Target, a PilZ domain-containing protein from Sphingomonas: MASSAEHLGKAALRSEPRQGVLLDATVKAYRAAPLAAAVIDLSTGGAMLAADTSALHKGDEIVLDAAGKQIVATVAWSNESFFGLAFHRRLDDREMSWLKRVGRA

Starting design, an 86-residue minibinder: MTFEELKRYKARLVAAADDTVPDELRRLLLAAAVSYVRIRSAQGRLRNEPGRLSRREKRRIRRALRKARRDFERYLRLIARVRAAQ

Modelled complex:
């Protein structure tokens, strides 16, 4: 079950190859306390994140704050330790280069 | 291994074989990432909320931080072993 959902989530999150990073982040849902997280994979259309404790649910709208960028996203899938985000807009080349540089330093 | 070394290692792995990374290695990388987040969360609480935490809460957070650091180091060693076997 987790395996199948994970595969679907990965396919649904990106139209381009995933880029490996390890990037400090905060995720904030509307009227909720910020959640510490890390971006572990990134594409122009989405990201996979790890979090210490997460109650985020599919469909939640959040702001991803990473490397000085605020990116609005919807939670595409989640489990106890990981979640996938679908960005509301595609990141451009400069944004991707910046995030990758910080997350690969 | 340090956090910075993990960043570089993860970047090399993804560049070489994103979708062909063995499942065992993938699970270890994810576990290392979770341990890392736990380190950063605990460090952040101790740094940013010192006046709001009781002595008991601080002890609990410090204990959790030590555990998360041990776990992180353990996962990095396991990753190195799996890498060497390839």
């Amino acid at each position: 079950m987790a395996s199948s959902a994970e595969h679907l989530g990965k396919a649904a999150l990106r139209s381009e190859p995933r880029q490996g990073v390890l990037l400090d982040a905060t995720v904030k849902a509307y009227r909720a306390a910020p959640l510490a997280a890390a971006v572990i994979d990134l594409s122009t259309g989405g990201a996979m994140l790890a979090a210490d404790t997460s109650a985020l649910h599919k469909g939640d709208e959040i702001v991803l704050d990473a490397a000085g960028k605020q990116i609005v996203a919807t939670v595409a899938w989640s489990n106890e330790s990981f979640f996938g985000l679908a960005f509301h807009r595609r990141l451009d080349d400069r944004e991707m280069s910046w995030l990758k540089r910080v997350g690969r330093a | 291994m340090t956090f910075e070394e993990l960043k570089r290692y993860k970047a090399r792995l993804v560049a070489a074989a994103d979708d062909t990374v063995p499942d065992e290695l993938r699970r270890l990388l994810l576990a290392a990432a979770v341990s890392y987040v736990r380190i950063r969360s605990a460090q952040g609480r101790l740094r940013n909320e010192p006046g709001r935490l009781s002595r008991r809460e601080k002890r609990r957070i410090r204990r959790a931080l030590r555990k998360a650091r041990r776990d992180f180091e353990r996962y990095l060693r396991l990753i190195a072993r799996v890498r060497a076997a390839q």

The binder's second helix lies across the target's strands, meeting a nonpolar patch (Ala37, Ala38, Met48, Ala50, Ala51, Phe82) and the acidic Asp24 and Asp52. Its first helix reaches a target loop at Gly20. All structures and outcomes here are computed predictions, not laboratory measurements. Swapped residues always belong to the binder, and their contact partners to the target.

The first variant pairs Phe3→Trp with Arg38→Tyr. Phe3 has no stable contact, while Arg38 forms a salt bridge with target Asp52. The pair is predicted to be very harmful, leaving no reliable binding pose. Losing the positive charge beside Asp52 is a plausible cause.

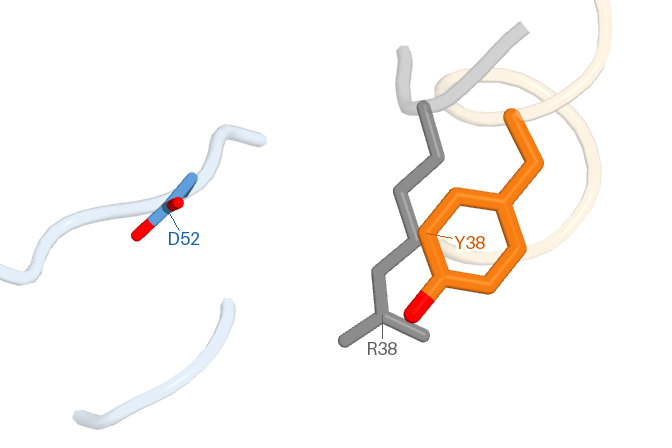
Arg38→Tyr beside target Asp52, with the old side chain gray, the new one orange and target residues blue. In every panel, a dashed line is a polar contact in that particular model; the text counts only contacts that most of the models share.

Arg26→Lys changes a residue without lasting contacts, and Arg40→Tyr replaces the salt-bridge partner of target Asp24. The result is a much poorer predicted binder, with no dependable placement. Tyrosine cannot supply the charge pairing, which probably matters more than the conservative swap at 26.

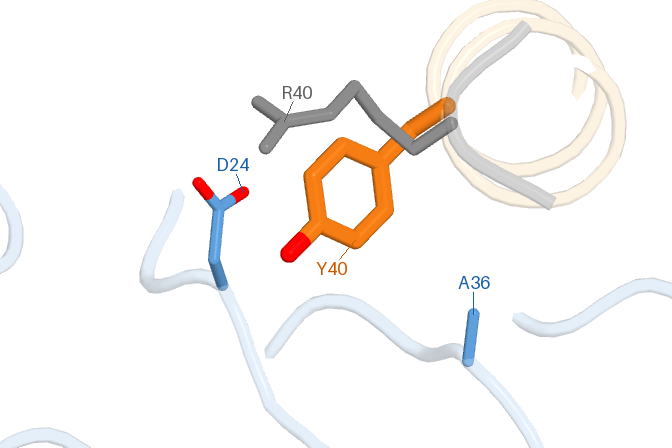
Arg40→Tyr near target Asp24 and Ala36.

Lys7→Arg comes with Tyr36→Ala. Lys7 makes no regular contact, whereas Tyr36 rests against target Asp24 and hydrogen-bonds to it. Together they are predicted to be strongly harmful, and the pose becomes uncertain. Alanine lacks both the ring and the hydroxyl, so that support is presumably lost.

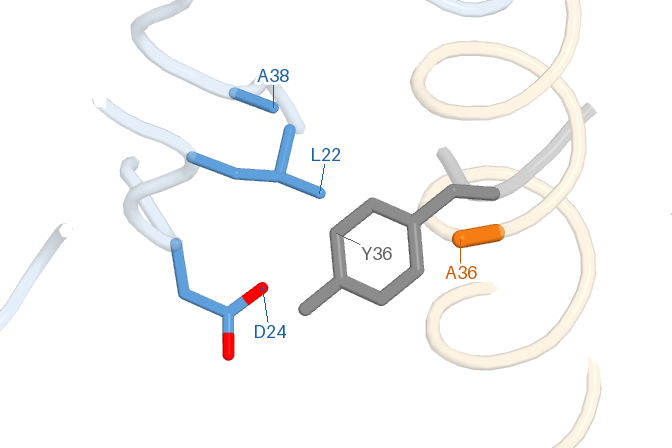
Tyr36→Ala overlaid on the earlier pose, with target Leu22, Asp24 and Ala38.

Val37→Thr and Arg38→Phe alter neighbors: Val37 covers target Ala37, Ala38, Ala50, Ala51 and Asp52, and Arg38 pairs with Asp52. This variant is a far poorer predicted binder and cannot be placed reliably. A hydroxyl facing the alanines or the missing charge could each be responsible.

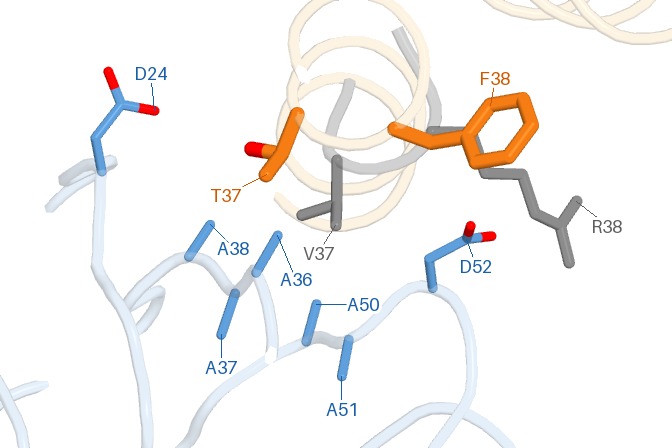
Val37→Thr and Arg38→Phe on the earlier pose, with target Ala37, Ala38, Ala50, Ala51 and Asp52.

Leu30→Val shortens a side chain lying against target Met48 and Phe82, and Arg40→Tyr again replaces the partner of Asp24. The combination is predicted to be very harmful, with no convincing pose. Since the tyrosine recurs, the valine's own effect remains unknown.

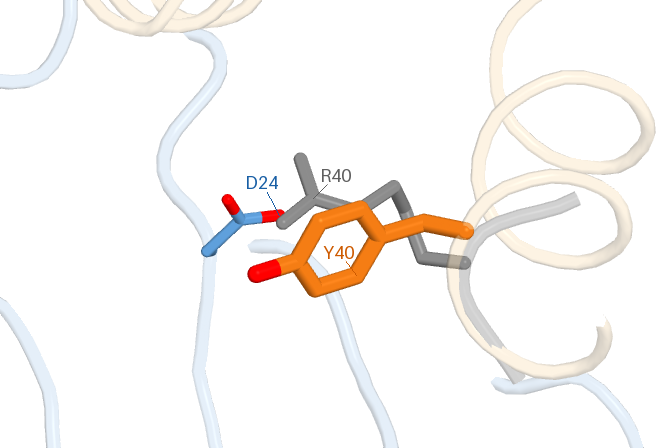
Arg40→Tyr on the earlier pose, beside target Asp24.

Arg38→Lys changes the residue paired with target Asp52, while Arg69→Glu reverses a charge in the third helix that has no stable target contact. The variant is a better predicted binder and becomes the parent sequence, the base for further swaps. Lys38 lies against Asp52 without a salt bridge, and Glu69 stays out of contact. The contacts do not explain the gain, but they show that this bridge is dispensable; a flexible cation nearby may suffice.

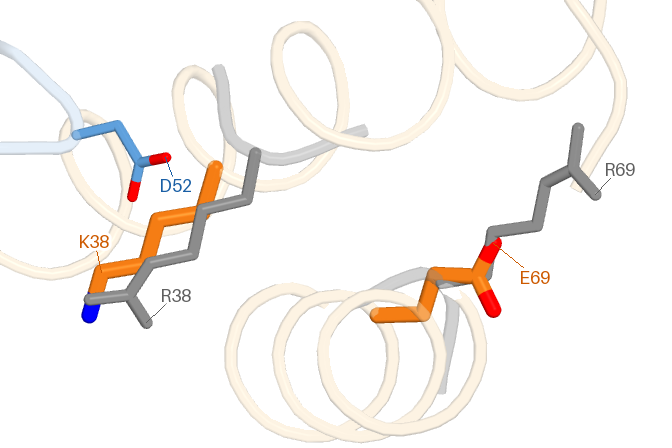
Arg38→Lys and Arg69→Glu, with target Asp52.

Arg26→Lys, still outside the interface, is now paired with Ser41→Leu. In the parent sequence, Ser41 hydrogen-bonds to target Asp52. These swaps are predicted to be severely harmful and yield no trustworthy pose. A larger, nonpolar side chain probably fits badly against the carboxylate.

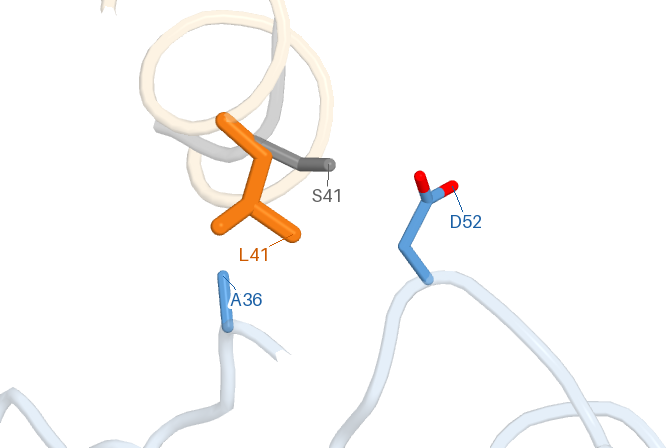
Ser41→Leu on the earlier pose, near target Ala36 and Asp52.

Asp18→Phe replaces a loop residue touching target Gln19. Arg40→Leu accompanies it, where arginine now both bridges to Asp24 and hydrogen-bonds to the backbone of Ala25 and Ala37. This is a poorer predicted binder. Phe18 meets Gly20, but Leu40 only grazes Asp24 and Ala37, and binder Val14 and Val37 lose contact with target Gly20 and Ala36, respectively. Leucine's inability to make arginine's polar bonds is the likely cost.

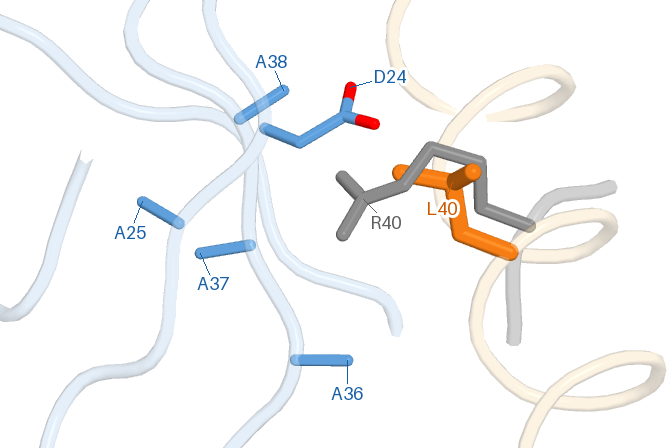
Arg40→Leu with target Asp24, Ala25 and Ala37.

Asp19→Leu changes a loop residue whose backbone hydrogen-bonds to that of target Arg18, and Arg26→Ile changes one with no steady partner. The pair is predicted to be very harmful, leaving the pose unresolved. Contacts offer little explanation, since leucine retains the backbone groups.

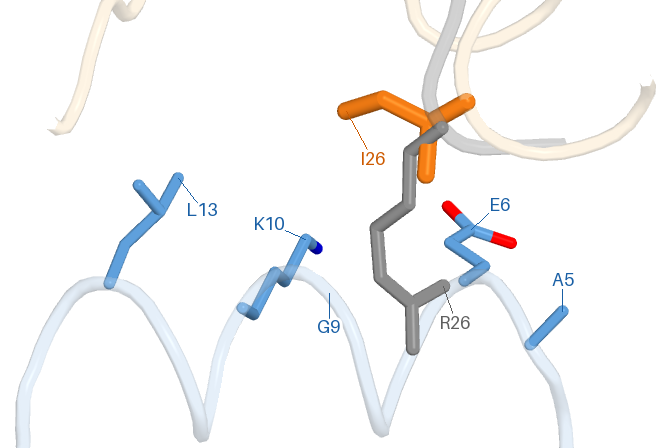
Arg26→Ile with target Ala5, Glu6, Gly9, Lys10 and Leu13.

Val14→His alters a residue resting on target Gly20 and Leu22, alongside Asp23→Tyr at a position without contacts. A poorer predicted binder results. His14 hydrogen-bonds to the Gly20 backbone but leaves Leu22, and Tyr23 finds no partner. The pose shifts: binder Phe3, Leu6 and Lys7 reach Leu22, while Lys10 loses Leu22 and its salt bridge to Asp24. A polar ring may suit this nonpolar spot less well than valine.

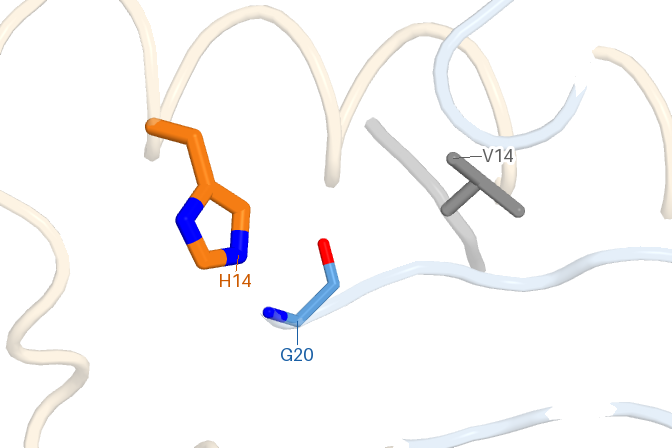
Val14→His beside target Gly20, with the old binder overlaid on the new pose.

Asp18→Arg and Arg40→His replace the residues that meet target Gln19 and Asp24, respectively. They are predicted to be highly harmful, and no reliable complex emerges. Histidine, short and mostly uncharged, is probably an inadequate substitute at 40, although Arg18 may contribute.

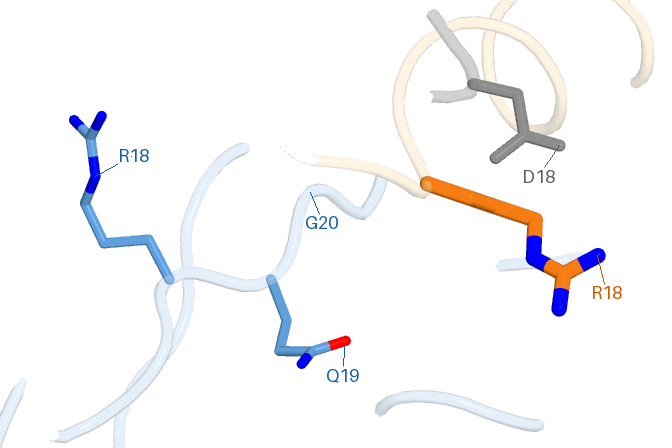
Asp18→Arg near target Arg18, Gln19 and Gly20.

Glu5→Gln neutralizes a residue outside the interface, and Val14→Ile enlarges the one on target Gly20 and Leu22. This pair is predicted to be helpful and enters the parent sequence. Ile14 keeps those contacts and adds Val21 and Arg104, while Gln5 makes none. Fuller nonpolar packing is the likely benefit, though the swaps are not tested separately.

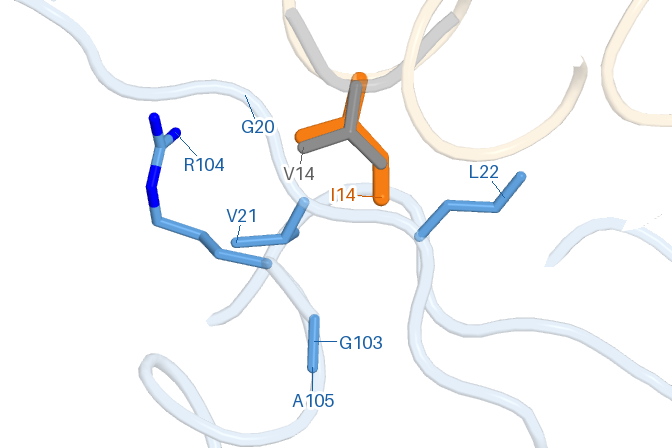
Val14→Ile with target Gly20, Val21, Leu22 and Arg104.

Ile14→Lys puts a charge at that same site, and Ser41→Asn changes a residue adjoining target Asp52. The variant is a much poorer predicted binder. Lys14 leaves Gly20 and Val21 to hydrogen-bond with the backbone of Val102 and Ala105, and Asn41 hydrogen-bonds to Asp52. Binder Lys10 loses its bond to Leu22, and binder Asp18 its bonds to Gly20 and Arg104. The new polar bonds apparently do not compensate for the weakened hold on the loop.

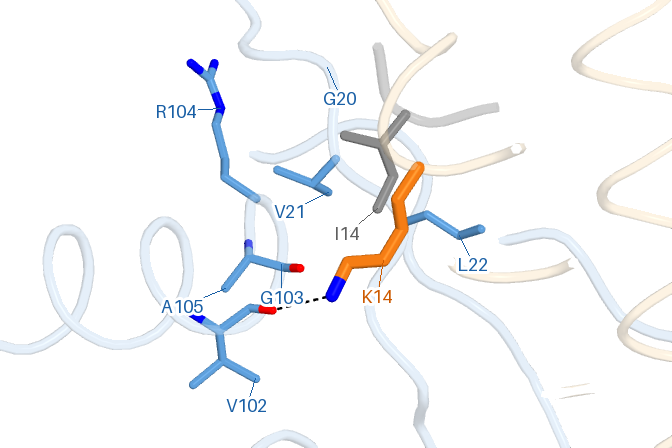
Ile14→Lys with target Gly20, Val21, Leu22, Val102, Arg104 and Ala105.

Ala17→Val enlarges a loop residue that brushes target Arg18 and Gly20. Tyr36→Trp replaces the ring that lies on Leu22 and hydrogen-bonds to Asp24. The combination is predicted to be very harmful, with no well-defined pose. Like alanine, tryptophan lacks the hydroxyl, suggesting that aromatic bulk alone is insufficient.

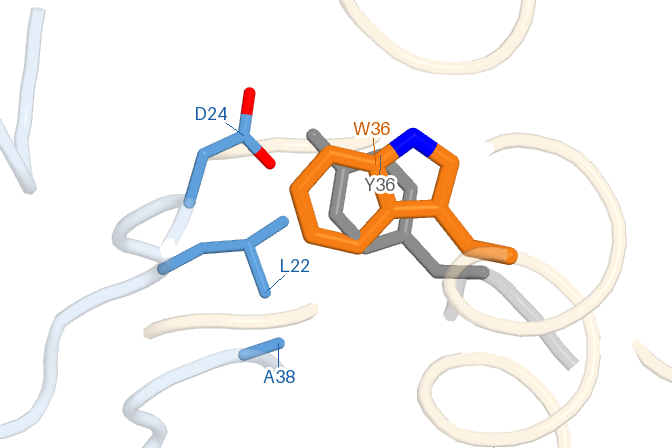
Tyr36→Trp with target Leu22, Asp24 and Ala38.

Leu6→Lys changes a residue without stable contacts. With it comes Lys10→Leu, where lysine touches target Leu22, hydrogen-bonds to its backbone and bridges to Asp24. The outcome is a better predicted binder, adopted as the parent sequence. Leu10 packs against Leu22, and Lys6 stays free. Binder Lys7 takes over the backbone bond and Arg8 reaches target Ala105, although Ile14 and Asp18 lose Arg104, and Asp18 also loses its Gly20 bond. Leucine against leucine may outweigh the lost polar contacts, and lysine may suit position 6 by favoring solvent.

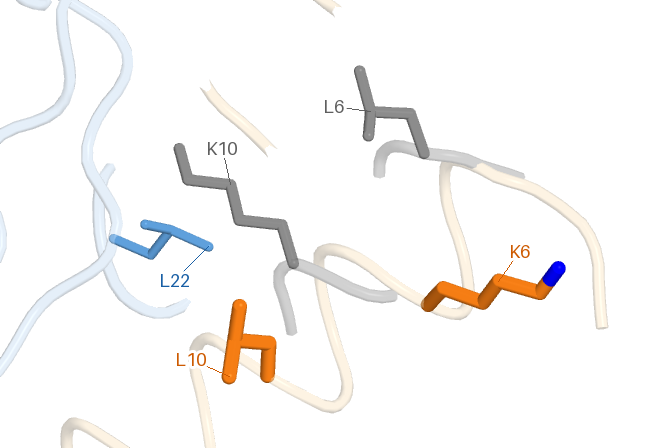
Lys10→Leu and Leu6→Lys with target Leu22, the old binder overlaid on the new pose.

Ala11→Phe enlarges a residue on target Leu22, while Arg40→Ile replaces the partner of Asp24, Ala25 and Ala37. These swaps are predicted to be strongly harmful. Phe11 spreads over Val21, Leu22, Gly103 and Arg104, but Ile40 scarcely reaches the target, and binder Lys7 moves from Leu22 to Asp24. Losing arginine's bonds again seems the main cost, though Phe11 could also crowd the site.

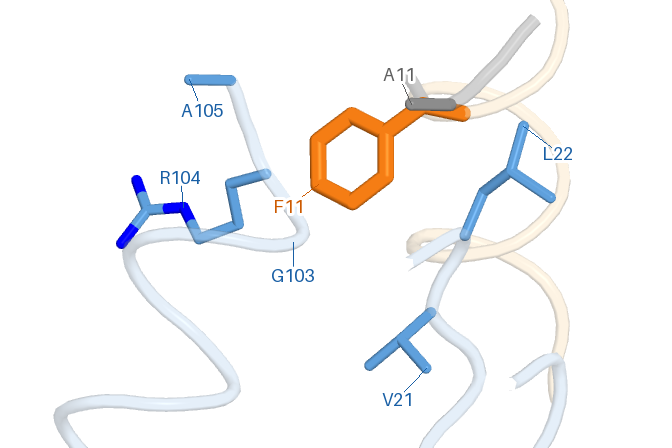
Ala11→Phe with target Val21, Leu22, Gly103 and Arg104.

Ala15→Gly trims a residue touching target Arg104, and Ala33→Asp charges one lightly contacting Leu22, Ile40 and Ala50. This variant is a far poorer predicted binder without a credible pose. A carboxylate is probably costly in such nonpolar surroundings, and glycine may loosen the first helix.

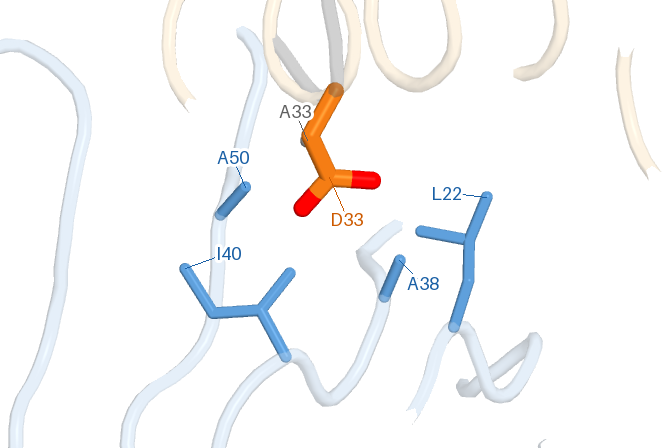
Ala33→Asp on the earlier pose, with target Leu22, Ala38, Ile40 and Ala50.

Ala15→Phe and Leu30→Phe place rings where the parent sequence touches target Arg104 and Phe82, respectively. The pair is predicted to be harmless but no improvement, so it is not kept. Phe15 adds Gln19, Val21 and Lys100, and Phe30 adds Ile40 and Met48. Binder Lys7 loses its Leu22 hydrogen bond and Arg8 leaves Ala105, perhaps offsetting the extra packing.

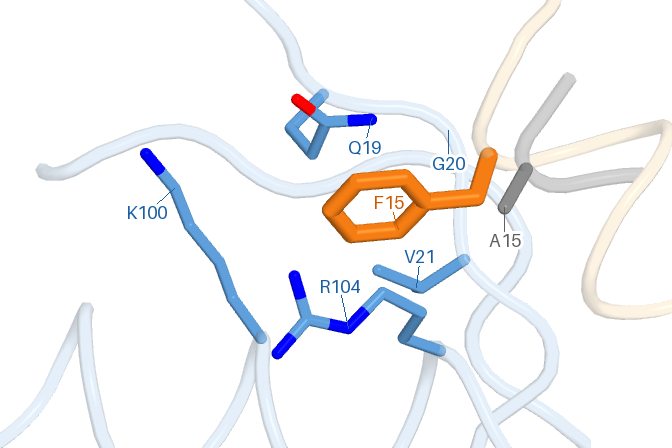
Ala15→Phe with target Gln19, Val21, Lys100 and Arg104.

Ile14→Leu reshapes the side chain on target Gly20, Val21 and Leu22, and Leu30→Phe again enlarges the one on Phe82. Predicted binding is essentially unchanged, and the parent sequence stays. Leu14 keeps Val21 and Leu22 but not Gly20, Phe30 again gains Ile40 and Met48, and binder Lys7 trades Leu22 for a salt bridge to Asp24. Both positions appear to tolerate some variation in nonpolar shape.

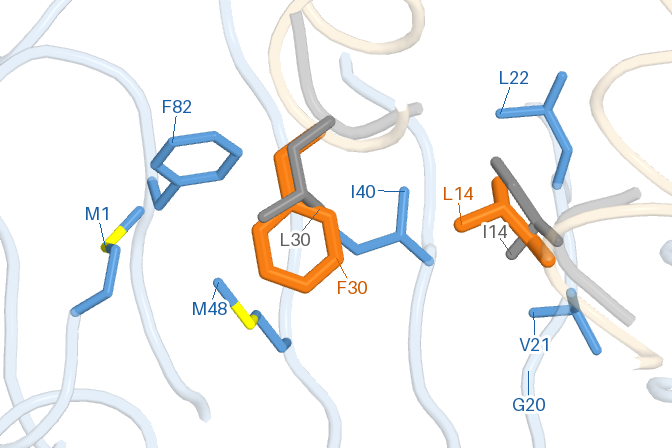
Ile14→Leu and Leu30→Phe with target Gly20, Val21, Leu22, Ile40, Met48 and Phe82.

The best design carries Glu5→Gln, Leu6→Lys, Lys10→Leu, Val14→Ile, Arg38→Lys and Arg69→Glu. It is a far better predicted binder than the start, with a confidently modelled interface.

Final design: MTFEQKKRYLARLIAAADDTVPDELRRLLLAAAVSYVKIRSAQGRLRNEPGRLSRREKRRIRRALRKAERDFERYLRLIARVRAAQ

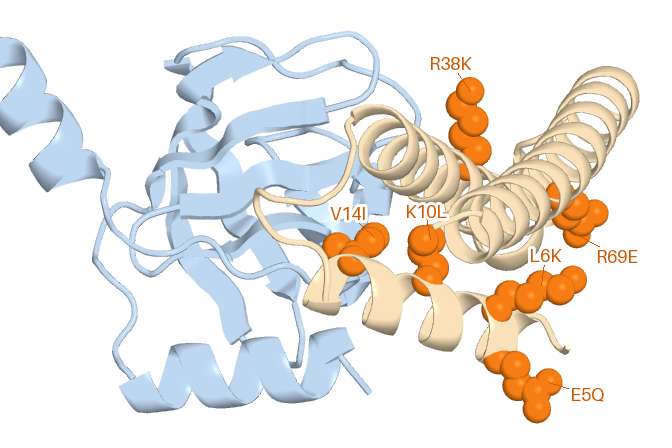
The final complex, with the target pale blue, the binder pale orange and side chains that differ from the start as orange spheres.

For this target, the predictions favor nonpolar cover for the Gly20–Leu22 loop, supplied by leucine at binder position 10 and isoleucine or leucine at 14, with Lys7 bonding to the loop's backbone. Target Asp24 is best met by binder Tyr36 and Arg40; every variant replacing either is a poorer predicted binder. Binder Ala33 and Val37 suit the alanine-rich strands, while Val34 and leucine or phenylalanine at 30 cover target Phe82. Beside target Asp52, the preferred pair is a flexible cation at 38 and a small hydrogen-bonding serine at 41.

The predictions disfavor polar or charged replacements at 14, 33 and 37, aromatic rings at 38, and larger residues at 41. Added contacts alone do not ensure a better predicted binder. Because every variant carries two swaps, these preferences for individual positions remain inferences.